# Interface changes in a minibinder against a cyclic nucleotide-binding domain-containing protein

Target, a cyclic nucleotide-binding domain-containing protein: MNTSVTSSILRALPAEHGERLMRSAREVSFPVGTRLFEEGRRADRFWIVRTGSVALDMRVPGRRAAVIETVGHNELVGWSWLFGPHTWHLGAEATSPVRAYEFDAEVVRAMCGADPALGMAVSQWVGDTVARRLRSARTRLLDMYAPYGSGSLR

Starting binder, 70 residues: SEEIENALRQLVRFLREQVKKNPEAERGNGRYIYKLFAPFSEEEFERLLELLSEEDREFVRRLYRKYAGQ

The predicted pose of the binder on its target:
């Protein structure tokens, strides 16, 4: 296996941790329209997209699921697998043909438990995904006018 | 935004539990907490903390302050 290619996919992790993680992965393909997971189901697998796109969606009572984000090349498909109670808070569907690395979430969680340094690195890597979404939603989440600081002056 | 807010709560709680189980992890997680919130203004930071439980909020405040500039 080409170690440098594996490490470049997970560049946010130290190389030795990335190698260990990628050794647990296998390559999979999904036709367009495949549901990778459903909201409310157990988060027992996760993916990193190699090619294609995956839509993350949220169920709206009485309506079809609303797409809230699309993830592509080198992006993590979901993070609910890491945090207890390990239940998906979104659904995921391939919106194109997808090639991805697939991981067994229980195996990865066990690796993190057995090696605290790996666990910290993995949690921070997943946290970086959360942080990026938080920053990109910043204006909507925090009110467009919050950056001028008027709310905390007194 | 509800999904993003829930993700933030889960992440902070997870980090707090890690430090509780392993106090030696405080430095790494504290530096990460600072990194996570540093891009936000003080006002934005306070608004994000309002999304958290009291325990998680106090955890973030303590680590953010302690590991600032480290």
């Amino acid at each position: 296996m080409n170690t440098s290619v594996t490490s470049s996919i997970l560049r946010a992790l130290p190389a030795e941790h990335g190698e260990r993680l990628m050794r647990s992965a296998r390559e999979v393909s999904f036709p367009v329209g495949t549901r990778l997971f459903e909201e409310g189901r157990r988060a027992d697998r996760f993916w990193i997209v190699r090619t294609g796109s995956v839509a993350l969606d949220m169920r709206v009572p009485g309506r079809r699921a609303a797409v809230i984000e699309t993830v592509g090349h080198n992006e993590l498909v979901g993070w609910s697998w890491l945090f207890g109670p390990h239940t998906w808070h979104l659904g995921a569907e391939a919106t194109s043909p997808v090639r991805a690395y697939e991981f067994d979430a229980e195996v990865v969680r066990a690796m993190c438990g057995a090696d605290p340094a790996l666990g910290m690195a993995v949690s921070q890597w997943v946290g970086d995904t959360v942080a990026r979404r938080l920053r990109s939603a910043r204006t909507r989440l925090l009110d467009m006018y919050a950056p001028y600081g008027s709310g905390s002056l007194r | 935004s509800e999904e993003i807010e829930n993700a933030l709560r889960q992440l902070v709680r997870f980090l707090r539990e890690q430090v509780k189980k392993n106090p030696e992890a405080e430095r790494g997680n504290g530096r990460y907490i600072y990194k996570l919130f540093a891009p936000f203004s003080e006002e934005e930071f306070e608004r994000l903390l309002e999304l958290l439980s009291e325990e998680d909020r106090e955890f973030v405040r303590r680590l953010y302050r302690k590991y600032a500039g480290q």

The site comprises a helical stretch of the target, roughly Pro116 to Tyr145, and a neighboring, mostly loop segment from Trp79 to Leu90. Binder helix 1 lies across both, while helix 2, the following loop and helix 3 run along the helical stretch. All structures and effects on binding are computed estimates, plausible but unmeasured.

Each mutant is built from and compared with the parent sequence, meaning the best design up to that point.

## Contacts along the target's helical stretch

Judged against the parent sequence, the p.Phe14Leu mutant has a much firmer predicted hold on the target. Leucine, in helix 1, keeps phenylalanine's contacts with target Leu82 and Phe83 but leaves Ser123. Binder Glu3, Ile4 and Gln10 gain contacts with target Trp79, Arg133 and the Gly84 backbone, respectively, although binder Leu11 loses target Val130. The smaller side chain may let the helix settle better. This mutant becomes the parent sequence.

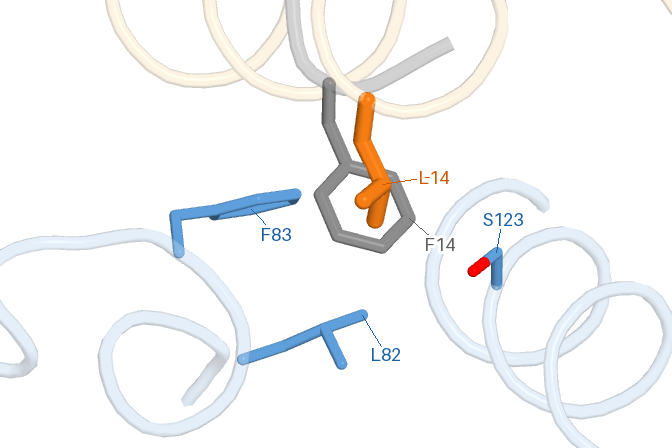
p.Phe14Leu beside target Leu82, Phe83 and Ser123, with the old side chain gray, the new one orange and target residues blue. Each close-up shows one of several predicted models, with close polar atoms joined by dashes; the text goes by what most predictions agree on, which may be fewer bonds.

In the presence of p.Tyr32Ile, p.Glu43Met and p.Glu44Val, predicted binding appears greatly diminished, and no reliable complex emerges. In the parent, Tyr32 of helix 2 rests on target Gln124 and Gly127 and hydrogen-bonds to both and to Asp128. In helix 3, Glu43 touches target Tyr145 and Glu44 pairs with target Arg138. Losing the ring or the salt bridge could matter, but the changes cannot be separated.

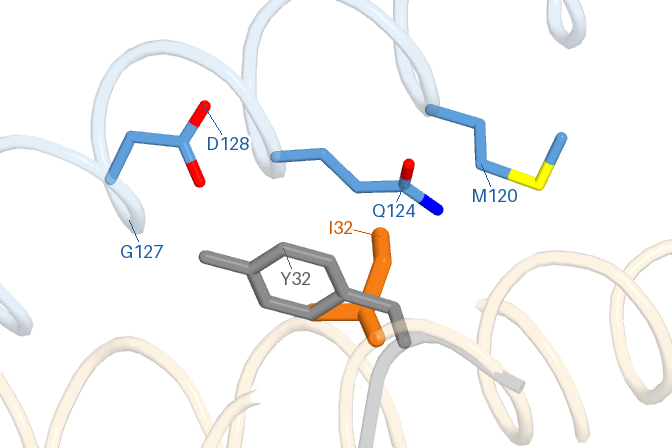
p.Tyr32Ile, overlaid on the parent's pose, with target Met120, Gln124, Gly127 and Asp128.

For p.Gln18Thr, the predicted call is a large reduction in binding, with the binder's position left uncertain. Gln18 reaches from helix 1 to hydrogen-bond with target Ser123 and the Gly119 backbone. Threonine is also polar, but probably too short to span that gap.

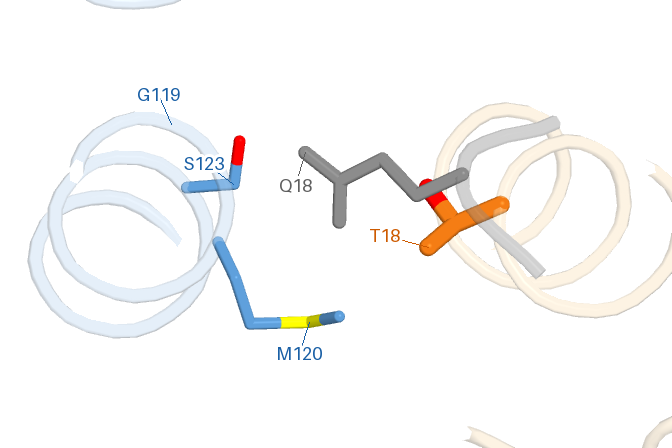
p.Gln18Thr near target Gly119, Met120 and Ser123.

## The start of helix 1 and other edges of the site

Relative to the parent sequence, the modelled hold of the mutant combining p.Glu3Asp, p.Gly28Lys and p.Pro39Trp is far looser, and its pose is unresolved. Parental Glu3 hydrogen-bonds to target Trp79, lies against Leu90 and forms a salt bridge with Arg133. The backbone of binder Gly28 bonds to target Gln124, while binder Pro39 grazes target Arg138. Shorter reach at position 3, added bulk at the others or an altered backbone could each contribute.

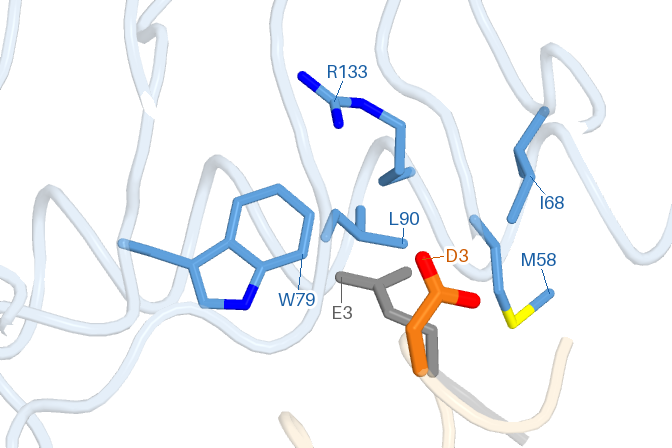
p.Glu3Asp among target Met58, Ile68, Trp79, Leu90 and Arg133.

With p.Glu3Arg alone, computed binding appears strongly diminished. Arginine gives up target Trp79, Leu90 and Arg133, instead pairing with target Glu39 and contacting Met58 and His89. These new contacts, and one between binder Glu5 and target Leu141, evidently fail to compensate. A positive charge probably sits poorly near Arg133.

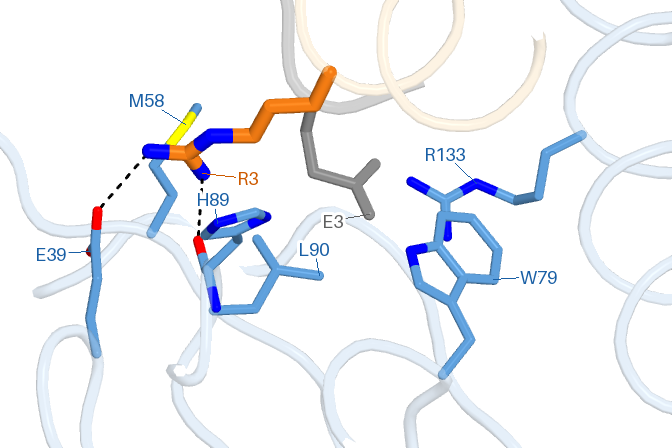
p.Glu3Arg with target Glu39, Met58, Trp79, His89, Leu90 and Arg133.

## Helix 2, the following loop and helix 3

The prediction for p.Tyr32Phe is enhanced binding. The ring stays against target Gln124 and Gly127, while tyrosine's hydrogen bonds disappear. Binder Lys35 gains a salt bridge with target Asp128, and binder Ile4 and Leu11 pick up target Trp79 and Val130. Glycine leaves a flat patch on a helix that suits a ring, and the hydroxyl may not repay the cost of shedding water. The change is carried into the parent sequence.

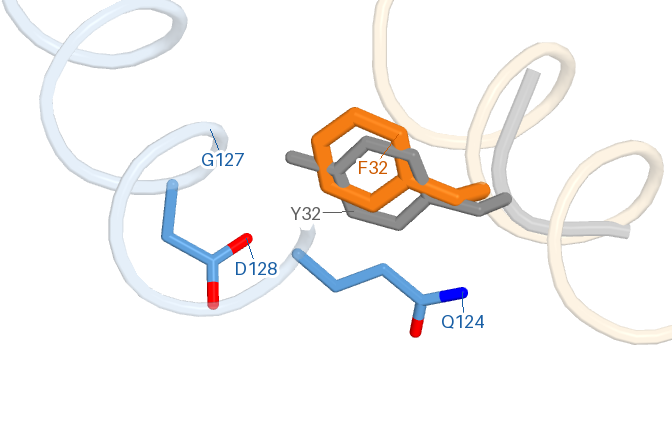
p.Tyr32Phe against target Gln124, Gly127 and Asp128.

Compared with this parent, the p.Asn29Tyr mutant is expected to hold the target far more loosely. Tyrosine retains asparagine's contact with target Met120 but not its hydrogen bond to Gln124. The bonds from binder Glu3 to target Trp79 and from binder Gln18 to target Ser123 also vanish, suggesting that the bulky ring shifts the binder.

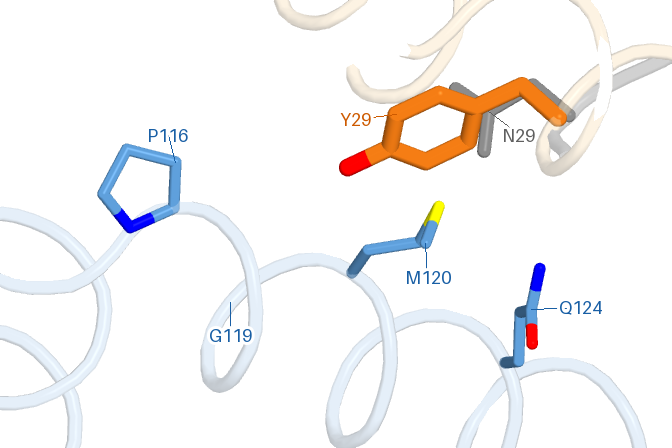
p.Asn29Tyr near target Pro116, Gly119, Met120 and Gln124.

When p.Arg47Ala, p.Val60Ala and p.Leu63Met are combined, predicted binding appears diminished. Arg47 in helix 3 bonds to the backbone of target Leu142 and leans on Tyr145; alanine does neither. Positions 60 and 63, in helix 4, have no persistent target contact before or after. The lost arginine contacts are a possible cause, as is altered packing within the binder.

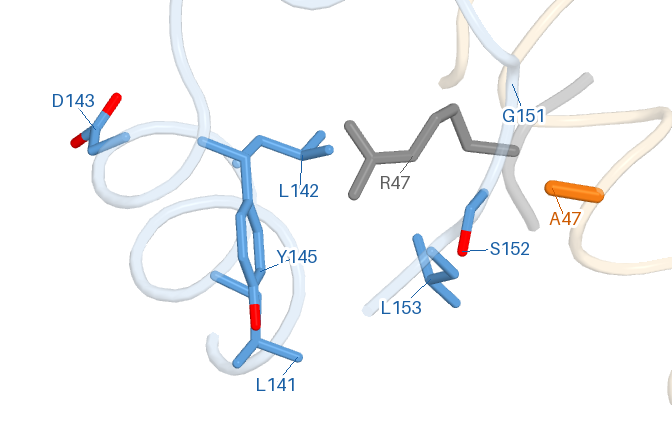
p.Arg47Ala beside target Leu141, Leu142, Asp143 and Tyr145.

For p.Lys35Arg, the predicted call is essentially no effect on binding. Both side chains form a salt bridge with target Asp128, so either long, positive residue seems to serve. Binder Glu3 also comes to touch target His89. The parent sequence keeps lysine.

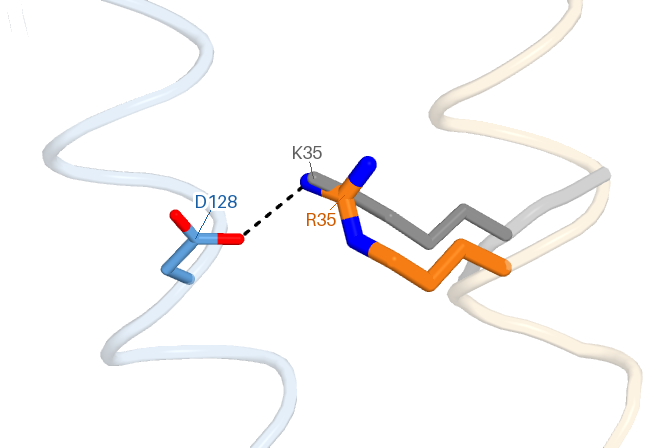
p.Lys35Arg opposite target Asp128.

Judged against the parent sequence, p.Phe40Thr gives a much looser modelled hold, with no dependable placement on the target. From the binder loop, Phe40 covers target Leu134, Arg135 and Arg138. A small, polar threonine probably cannot fill the space between the leucine and the arginines' hydrocarbon stems.

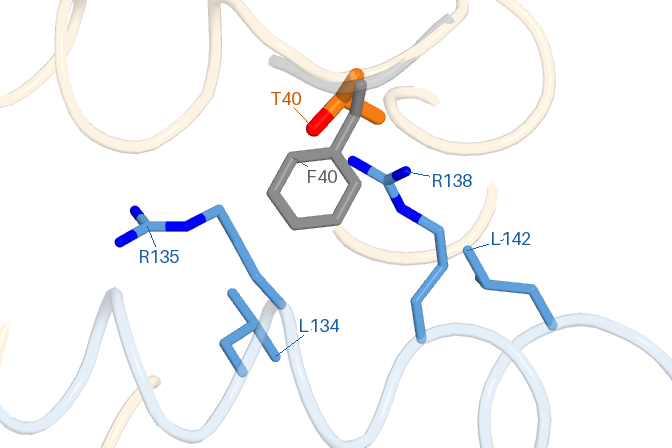
p.Phe40Thr, overlaid on the parent's pose, with target Leu134, Arg135, Arg138 and Leu142.

## Helix 1 at the target loop, and supporting contacts

In the presence of p.Ala7His, computed binding appears sharply diminished. Alanine fits against target Trp79 and Val130. Histidine keeps both, adds Phe83 and hydrogen-bonds to Trp79, but binder Glu3 and Ile4 lose contact with that tryptophan. The larger side chain seems to displace its neighbors.

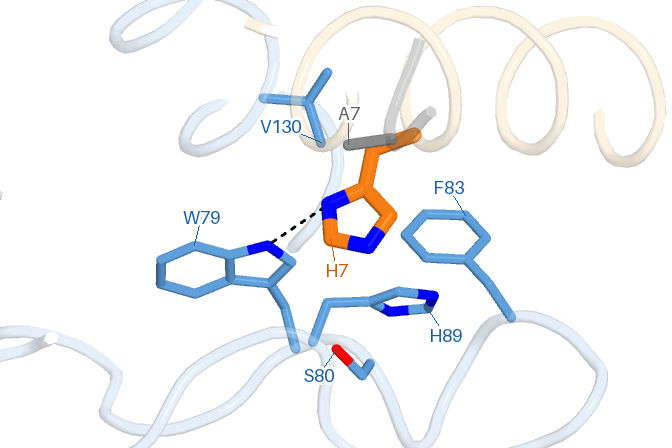
p.Ala7His among target Trp79, Ser80, Phe83, His89 and Val130.

The prediction for p.Asn6Glu, p.Gln10Gly and p.Leu14Phe together is greatly reduced binding. Glu6 sits more fully on target His89 than asparagine does, but Gly10 loses the bond to the target Gly84 backbone and scarcely reaches Phe83. Phe14 again touches target Ser123, while binder Gln18 loses its bond there; binder Leu8 and Asn29 also lose packing. The result agrees with the earlier preference for Leu14, though glycine may also destabilize the helix.

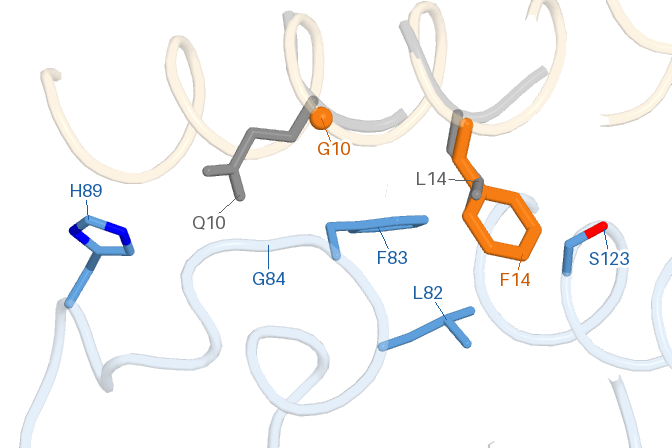
p.Leu14Phe and p.Gln10Gly with target Leu82, Phe83, Gly84, His89 and Ser123.

Against the parent sequence, the mutant carrying p.Ile4Val, p.Asn6Tyr and p.Phe40Tyr has a firmer predicted hold. Val4 keeps target Arg133 and Leu134 but leaves Trp79. Tyr6 rests on target His89 and bonds to the Gly84 backbone, which binder Gln10 releases. Tyr40 stays on target Leu134 and Arg138, adds Leu142 and bonds to the Arg135 backbone, while binder Pro39 loses its backbone bond to target Arg138. Both tyrosines plausibly help by combining packing with hydrogen bonding, but no change is tested alone. All three enter the parent sequence.

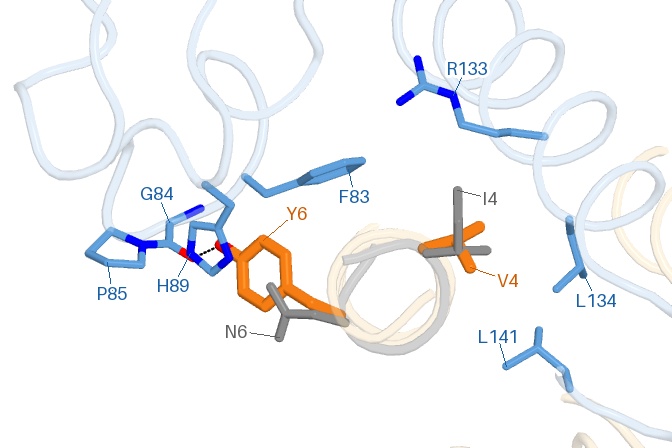
p.Ile4Val and p.Asn6Tyr with target Phe83, Gly84, His89, Arg133 and Leu134.

With p.Glu3Arg, p.Tyr6Phe and p.Leu14Ile, modelled binding appears greatly diminished, and the complex is poorly defined. The first change is already unfavorable alone. In addition, Phe6 lacks the hydroxyl for bonding to target Gly84, and beta-branched Ile14 may fit target Leu82 and Phe83 differently. Their individual effects are unknown.

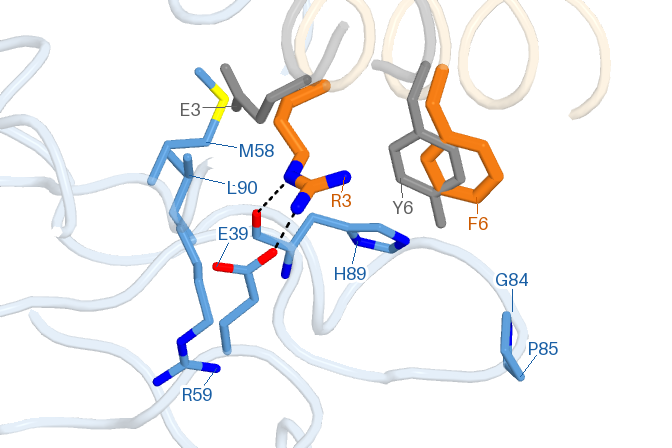
p.Glu3Arg and p.Tyr6Phe near target Glu39, Met58, Gly84, His89 and Leu90.

For p.Glu3Asp with p.Arg47Lys and p.Leu48Glu, the predicted call is a large loss of binding, again without a trustworthy pose. Beyond shortening residue 3, the mutant alters the arginine lying on target Tyr145 and replaces a leucine nestled against target Leu134 and Leu142. A charge on that hydrophobic patch is probably costly, though it is not tested separately.

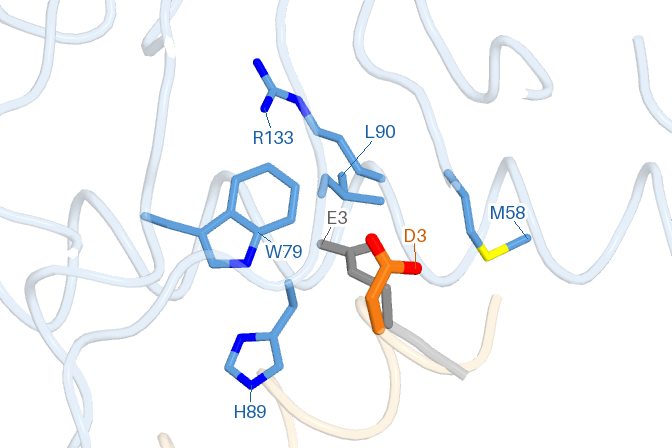
p.Glu3Asp beside target Met58, Trp79, His89, Leu90 and Arg133.

Judged against the parent sequence, the p.Glu3Asp, p.Ala7Gly and p.Asn29Phe mutant has a looser computed hold. Asp3 retains target Leu90 and the Arg133 salt bridge but loses Trp79. Gly7 only brushes target Trp79, Phe83 and Val130. Phe29 contacts target Met120, Ser123 and Gln124 without asparagine's hydrogen bond. Any of these losses may contribute. Since a pose persists here, Asp3 alone may not explain the unresolved complexes in the other mutants carrying it.

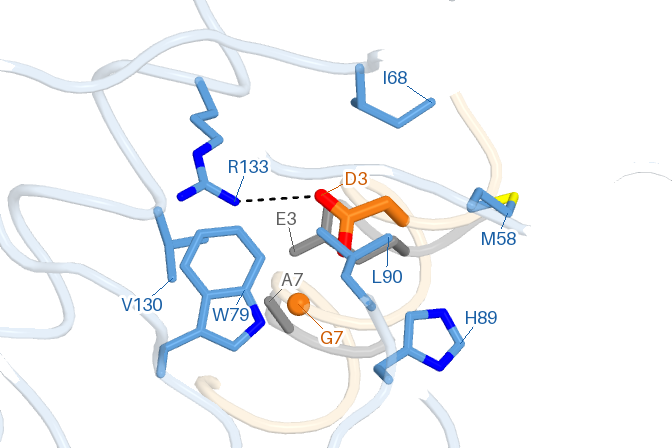
p.Glu3Asp and p.Ala7Gly with target Trp79, His89, Leu90, Val130 and Arg133.

## The interface as a whole

The best design carries p.Ile4Val, p.Asn6Tyr, p.Phe14Leu, p.Tyr32Phe and p.Phe40Tyr. Its interface is confidently modelled, and it is predicted to bind far better than the starting binder.

Final binder: SEEVEYALRQLVRLLREQVKKNPEAERGNGRFIYKLFAPYSEEEFERLLELLSEEDREFVRRLYRKYAGQ

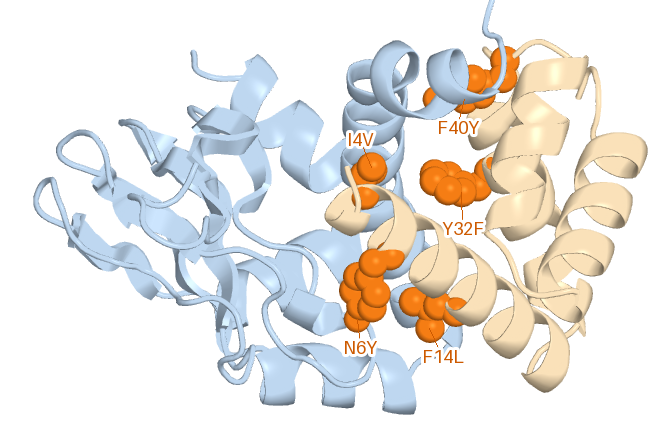
The whole final complex, with the target pale blue, the binder pale orange and side chains that differ from the start as orange spheres.

In binder helix 1, the predictions favor Glu3 bridging target Trp79 and Arg133, a small Ala7 against Trp79 and Val130, leucine over phenylalanine at 14 against Leu82 and Phe83, and a long, polar Gln18 reaching Gly119 and Ser123. In helix 2, they favor a compact Asn29 bonding to target Gln124, phenylalanine at 32 over Gly127, and lysine or arginine at 35 opposite Asp128. Binder position 40 appears to need an aromatic ring against target Leu134 and Arg138. Val4, Tyr6 and Tyr40 are supported only as a set, and the case for keeping binder Gln10, Glu44, Arg47 and Leu48 also rests on combined changes.

The predictions argue against a positive charge at binder position 3, bulk at 7 or 29, and short side chains at 18 or 40. Extra contacts at one residue are not enough in themselves: against this target, the favored side chains are those that also leave their neighbors well seated.